User: The target is the alkaline phosphatase synthesis transcriptional regulatory protein PhoP, from Bacillota.

Target sequence: MIESVLAALKTGRNIYCDEKNINPLKMHYGDIVILLATRELFRKQKKIDLSFTEFEILHLLMRSPGRVFSKEQIYDIIWNEPYSGDYNVVMRHICNIREKIEDDPRHPVYIQTVRGVGYRFNGNLGSE

Starting antibody Fv, with heavy chain (HC) and light chain (LC) each numbered sequentially: VH: EVKLVESGEGLVKPGGSLKLSCAASGFNFGDHEMSWVRQTPEKRLDWVAYISEDGSQKYYADTVKGRFTISRDNARNTLYLQMSSLKSEDTAMYYCTRDKILSLGLLHSVWGTGTTVTVSS VL: DIVMTQSQKFMSTSVGDRVSVTCKASQNVGSYVAWYQQKSGQSPKVVIYSANRRASGVPDRFTGSGSGTDFTLTISNVQSEDLAEYFCHQYFSLPSTFGGGTKLEIK

The two are predicted to dock like this:
């Protein structure tokens, strides 16, 4: 597994079992590589440790680059429970993820805030 | 108060057709992926089909591919399974599920009450 | 297709006991395993996901363990309401597949 991951990083090739998986085994946007089989994240080939929930939120956003998810949508999808009114839990996780994956969390490139609406994964990383 | 209620139960002969519906309430239906999962009389659980939240992606078990079509109407909060060329091995209780994507695959997090399809001569 | 095998179809136990239900995958599925509880006349309900995480509202006496090919659902301090059939489920690759089930009987 790890050796296959490193080989894929070196070639830049996505690894798919297309007809066997809903999501790719490997997703690559900009300098970010996520490996779903092992639940590993790399930035510039350096491993980044995310919590279970941080990984799930990041993956949710990465599945639909450019799509905006509201705090309530993220909560409903990730926690799968009645919302308790604490909006800060989603924002806190987004902040934690940015601290780990952004060069400057105050000017994020990967996870963008759409003011008044929610959060999205940058849809333009592959074209730049 | 998340609820999924299937309907369309029926007794059909081999080669026949049947359409199942699943009425969803208590959540934002259009935000969620859905599946059909069936349970045979022997209690074996078989995943049948998946549809993405906007209907743009659909996947089928090999045993039903070409015979079954999953679809959804988000304006009516309804999931469908159109079944044709039915076989005796399609006899089962059919459940719709609200899915949660966990990285690579699907967890069937919420299950409906089920509706019975019987295929016999 | 990945075959999920639950070798015991029936298990009998008493209230207060500890019981373990096992499941073996025909190939490595990482931690992409769930356990479902189905009580008589009811739909399945997820109790464990990602091999060892409890679903919301599931008592602490339910624990999941394992990775790769060998998985275990353990119920400690078994209660009468735990009478059910338990299914393991891999969601690593399509088609997702279920074990044949283990029916737990409480004396």
């Amino acid at each position: 597994m790890i050796e296959s991951v490193l080989a894929a990083l070196k070639t830049g090739r996505n690894i798919y079992c297309d007809e066997k998986n809903i999501n790719p085994l490997k997703m690559h946007y900009g300098d970010i590589v996520i490996l779903l089989a092992t639940r590993e994240l790399f930035r510039k080939q350096k491993k980044i440790d995310l919590s279970f929930t941080e990984f799930e939120i990041l993956h949710l956003l990465m599945r639909s680059p450019g799509r905006v998810f509201s705090k309530e949508q993220i909560y409903d999808i990730i926690w799968n429970e009645p919302y308790s009114g604490d909006y800060n839990v989603v924002m806190r996780h987004i902040c934690n993820i940015r601290e780990k994956i952004e060069d400057d969390p105050r000017h994020p490139v990967y996870i963008q805030t759409v003011r008044g609406v929610g959060y999205r994964f940058n849809g333009n990383l592959g074209s730049e | 108060e998340v609820k999924l209620v299937e309907s369309g139960e029926g007794l059909v002969k081999p080669g026949g057709s049947l359409k199942l519906s699943c009425a969803a309430s208590g959540f934002n239906f259009g935000d969620h992926e859905m599946s059909w999962v069936r349970q045979t009389p022997e209690k074996r659980l078989d995943w049948v089909a998946y549809i993405s939240e906007d209907g743009s992606q659909k996947y089928y078990a090999d045993t039903v591919k070409g015979r079954f079509t999953i679809s959804r109407d988000n304006a009516r909060n309804t999931l469908y399974l159109q079944m044709s060329s039915l076989k005796s091995e399609d006899t089962a209780m059919y459940y719709c599920t609200r899915d949660k994507i966990l990285s690579l695959g699907l967890l069937h997090s919420v299950w409906g009450t089920g509706t019975t399809v019987t295929v016999s001569s | 297709d990945i075959v999920m095998t639950q070798s015991q179809k029936f298990m009998s136990t008493s209230v207060g006991d500890r019981v373990s239900v096992t499941c073996k995958a025909s190939q490595n599925v990482g931690s992409y395993v769930a356990w479902y509880q189905q009580k008589s006349g009811q739909s399945p309900k997820v109790v464990i996901y990602s091999a060892n995480r409890r679903a919301s509202g599931v008592p602490d006496r339910f624990t999941g363990s394992g990775s790769g090919t060998d998985f275990t659902l353990t119920i400690s301090n078994v209660q009468s309401e735990d009478l059910a059939e338990y299914f393991c489920h891999q969601y690593f690759s399509l088609p997702s597949t279920f074990g044949g089930g283990t029916k737990l009987e409480i004396k």

Advisor: Every structure and binding outcome here is a computational prediction, not a measurement.

User: What happens with L102N and L104Y in HC CDR3?

Advisor: The pair is computed to be unfavorable. Originally, HC Leu104 packs against target Asn21, Leu25 and Leu36, while HC Leu102 grazes target Phe52 and Glu56. The candidate has no reliable pose. Tyrosine may suit that leucine-lined patch poorly, but either substitution could be responsible.

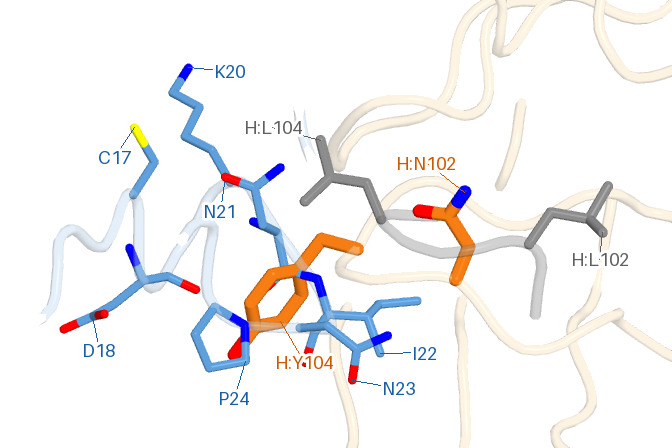
HC L102N and L104Y overlaid on the earlier pose near target Asn21 to Pro24, with old side chains gray, new ones orange and target residues blue. Each close-up shows one of several predicted models, with close polar atoms joined by dashes; the text goes by what most predictions agree on, which may be fewer bonds.

User: How about HC E53Y with LC G30Y?

Advisor: This candidate comes out ahead in the prediction and becomes the best design so far. In HC CDR2, Tyr53 replaces a salt bridge to target Arg67 with hydrogen bonding and packing against it. In LC CDR1, Gly30 has no steady contact, whereas tyrosine reaches target Ala37 and Thr38. The added packing plausibly outweighs the lost charge pairing, which includes HC Glu33 with target Arg63.

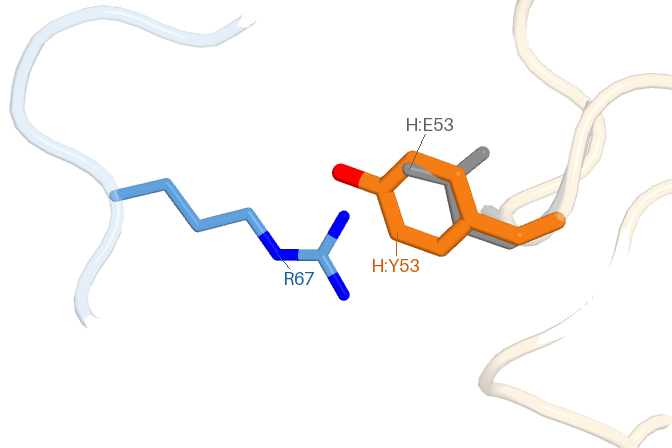
HC E53Y beside target Arg67.

User: And Q57E in HC CDR2?

Advisor: It is predicted to be harmless but no help, and is not kept. Neither glutamine nor glutamate touches the target steadily, so the new charge apparently has no partner.

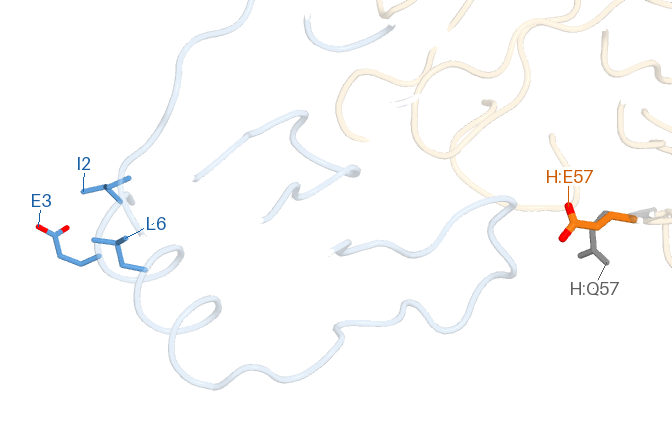
HC Q57E with target Ile2, Glu3 and Leu6.

User: What do HC Y53A and LC F92L do?

Advisor: They leave the design far less likely to bind, by the model, and no dependable pose emerges. Alanine cannot reproduce HC Tyr53's hydrogen bond and packing with target Arg67. In LC CDR3, Phe92 rests on target Ala37 and hydrogen-bonds through its backbone to target Asn21. Losing aromatic surface at both sites may explain the drop, though their shares are unknown.

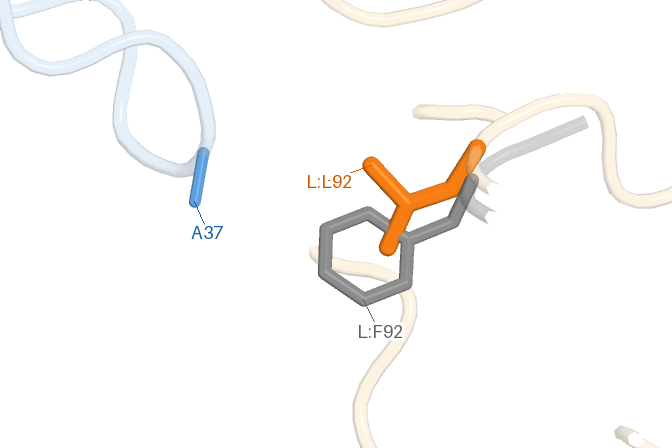
LC F92L overlaid on the earlier pose beside target Ala37.

User: What about K100R and L106F in HC CDR3?

Advisor: Together they are expected to help, and both enter the best design so far. HC Arg100 keeps lysine's hydrogen bond to the target Ile78 backbone but packs on target Asn80 instead of Ile78. HC Phe106, like leucine, lies against target Ile22, perhaps covering it more fully. LC Ser56 also gains a hydrogen bond to target Glu81. Neither substitution can take the credit alone.

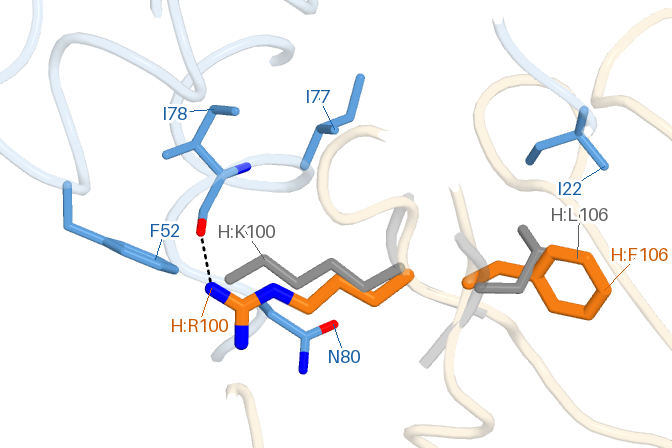
HC K100R and L106F with target Ile22, Ile78 and Asn80.

User: How does S93N in LC CDR3 fare?

Advisor: It is computed to be neutral, so serine stays. Serine only brushes target Lys20 and Asn21, while asparagine packs on the former and hydrogen-bonds to the latter. HC Leu104 also gains a backbone hydrogen bond with target Ile22. These contacts do not explain the unchanged outcome.

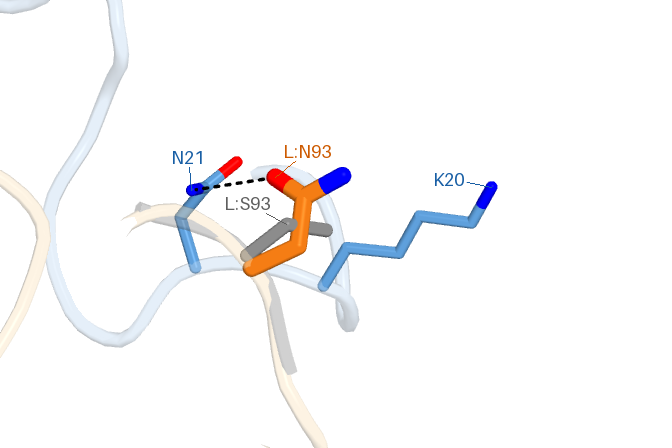
LC S93N beside target Lys20 and Asn21.

User: And Y32H in LC CDR1?

Advisor: This substitution is predicted to be helpful and joins the best design so far. Tyrosine packs on target Ala37 and hydrogen-bonds to the target Leu36 backbone, whereas histidine keeps only the packing. The smaller ring might fit more comfortably, but the contacts alone do not account for the gain.

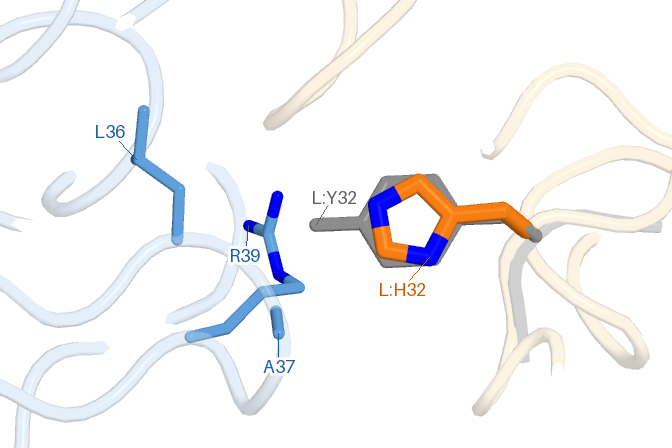
LC Y32H with target Leu36, Ala37 and Arg39.

User: What does LC S93N do with LC His32 present?

Advisor: The prediction again comes out level, and it is not adopted. Asparagine turns serine's glancing contact into packing on target Lys20 and a hydrogen bond to target Asn21. Possibly that bond only repays the cost of displacing water.

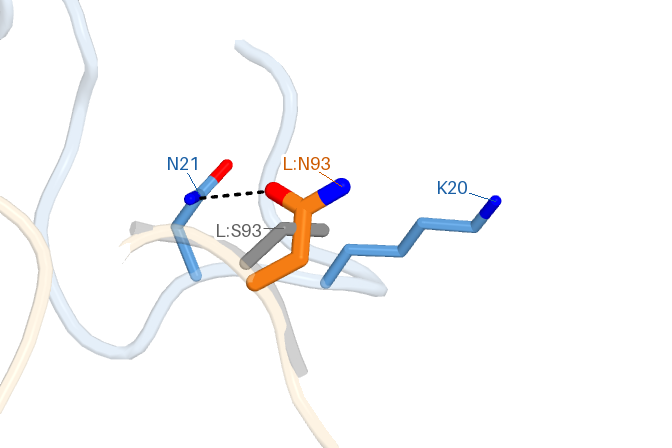
LC S93N with target Lys20 and Asn21.

User: Suppose LC S93N is combined with Y59F in HC CDR2?

Advisor: The combination is expected neither to help nor to hurt, and neither is kept. HC Phe59 packs on target Ile22 as tyrosine does, suggesting that the hydroxyl is dispensable. LC Asn93 again engages target Lys20 and Asn21, and LC Leu94 gains contact with target Ile22.

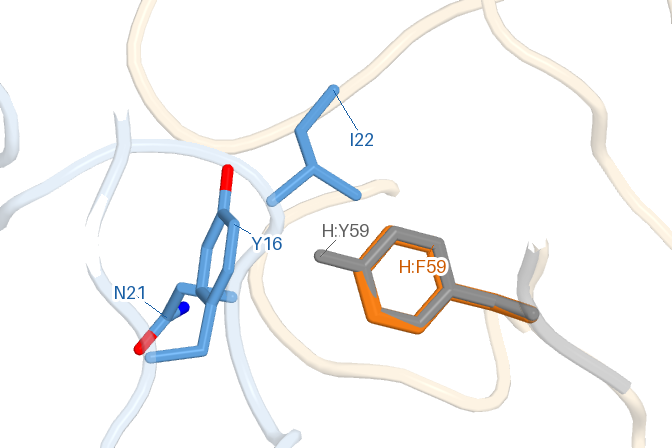
HC Y59F near target Tyr16, Asn21 and Ile22.

User: How about HC L102F with LC S93T?

Advisor: This candidate comes out behind in the prediction. HC Leu102 packs on target Glu56, and phenylalanine adds target Phe52, while LC Thr93 loses serine's slight contact. LC His32 gains a hydrogen bond to the target Ala37 backbone, but those from HC Ser103 to target Arg39 and from the LC Phe92 backbone to target Asn21 disappear. The bulkier side chains may displace their neighbors.

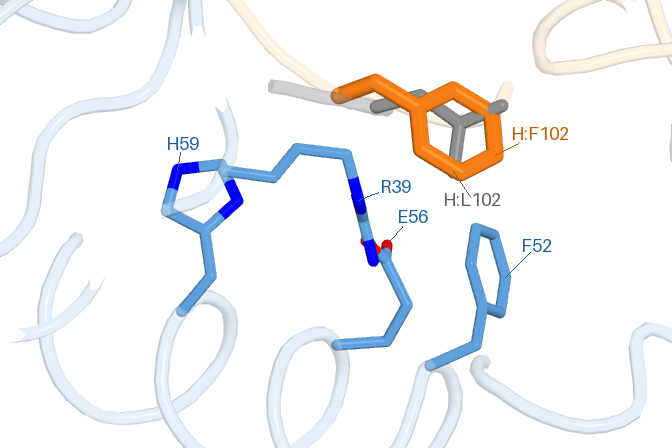
HC L102F among target Arg39, Phe52, Glu56 and His59.

User: What about HC L104F with S56R in LC CDR2?

Advisor: The pair is predicted to be harmful. HC Phe104 adds target Pro24 to leucine's contacts with Leu25, Leu36 and Ala37. LC Arg56 replaces a hydrogen bond to target Glu81 with packing and a salt bridge. However, LC His32 trades packing on target Ala37 for a hydrogen bond to its backbone, and LC Phe92 loses its bond to target Asn21. A ring at HC 104 may crowd this patch, as with tyrosine earlier, though neither appears alone.

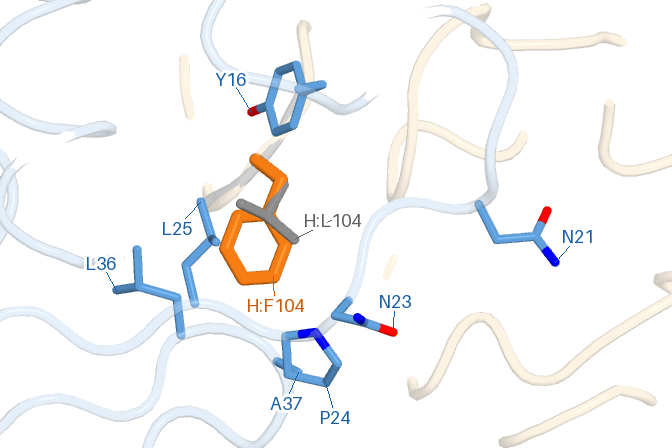
HC L104F with target Pro24, Leu25, Leu36 and Ala37.

User: And S103K in HC CDR3?

Advisor: It is computed to be strongly unfavorable. HC Ser103 packs on target Leu36 and hydrogen-bonds to target Arg39 and, through its backbone, to target Asn23. With lysine, the model finds no convincing pose. A long, positive side chain probably lacks room here and repels target Arg39.

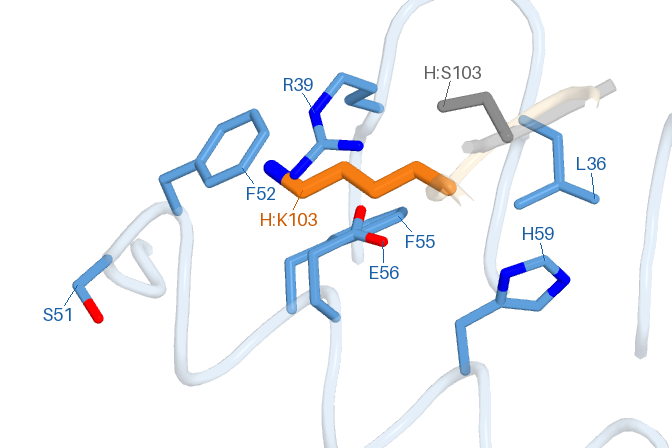
HC S103K overlaid on the earlier pose near target Leu36, Arg39 and Glu56.

User: What if HC S103K comes with HC F106S?

Advisor: That is expected to hurt badly, again with no trustworthy pose. Besides replacing HC Ser103, it removes the ring that HC Phe106 lays on target Ile22. Since the lysine alone causes a large drop, the effect of F106S remains unclear.

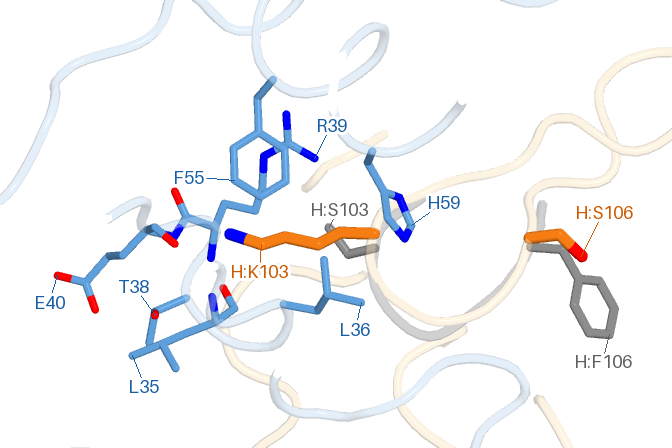
HC S103K and F106S overlaid on the earlier pose near target Leu36, Arg39 and Phe55.

User: What do S93L and L94E in LC CDR3 do?

Advisor: They make the design less likely to bind, by the model. LC Leu94 packs on target Lys20 and shares a backbone hydrogen bond with it. Glutamate might seem suited to that lysine, yet neither new residue makes steady contact, and the pose shifts. HC Tyr53 loses its bond to target Arg67, while HC Arg100 and Ile101 stop packing on target Asn80 and Ile22, respectively. New hydrogen bonds from HC His32 to target Asp76 and LC His32 to target Ala37 apparently do not compensate.

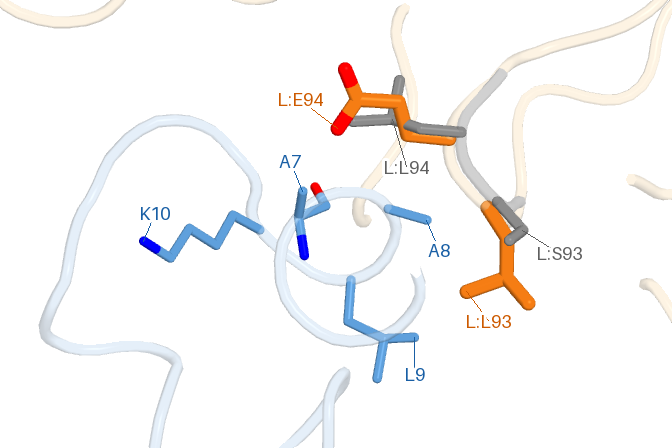
LC S93L and L94E, with the old binder overlaid on the new pose, near target Ala7 to Lys10.

User: Which design is best overall?

Advisor: The one carrying HC E53Y, K100R and L106F with LC G30Y and Y32H. It comes out far ahead of the start in the prediction, with a confidently modelled interface.

Its sequence is: VH: EVKLVESGEGLVKPGGSLKLSCAASGFNFGDHEMSWVRQTPEKRLDWVAYISYDGSQKYYADTVKGRFTISRDNARNTLYLQMSSLKSEDTAMYYCTRDRILSLGFLHSVWGTGTTVTVSS VL: DIVMTQSQKFMSTSVGDRVSVTCKASQNVYSHVAWYQQKSGQSPKVVIYSANRRASGVPDRFTGSGSGTDFTLTISNVQSEDLAEYFCHQYFSLPSTFGGGTKLEIK

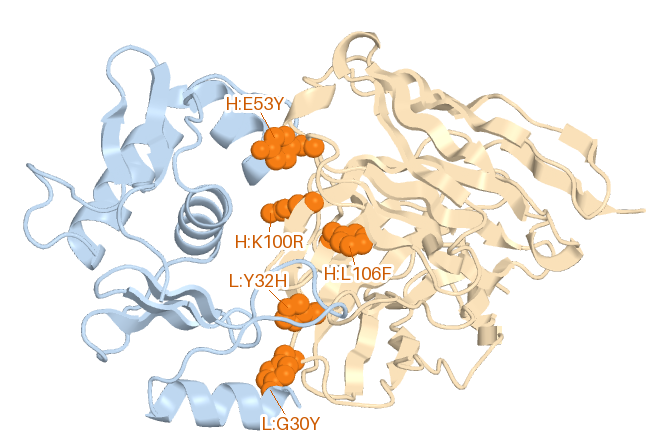
The final complex, with the target pale blue, the binder pale orange and substituted side chains as orange spheres.

User: What does this target want from a binder?

Advisor: The predictions favor an HC CDR3 with small, polar Ser103 beside target Arg39, flanked by leucines: HC 102 on target Glu56 and HC 104 on target Leu25, Leu36 and Ala37. They favor rings at HC 50, 59 and 106 around target Ile22, and LC Tyr30 and His32 on target Ala37. Target Arg67 pairs with HC Asp31 and Tyr53, target Ile78 and Asn80 with HC Arg100, and target Phe52 with LC Tyr49, Ser50 and Arg53. LC Phe92 and Leu94 hold target Asn21 and Lys20.

The clearest thing to avoid is lysine at HC 103. Rings at HC 102 or 104, trimming HC Tyr53 or LC Phe92, and glutamate at LC 94 are also disfavored, though only seen in combinations. Extra contacts alone, as with LC Asn93, do not guarantee better predicted binding.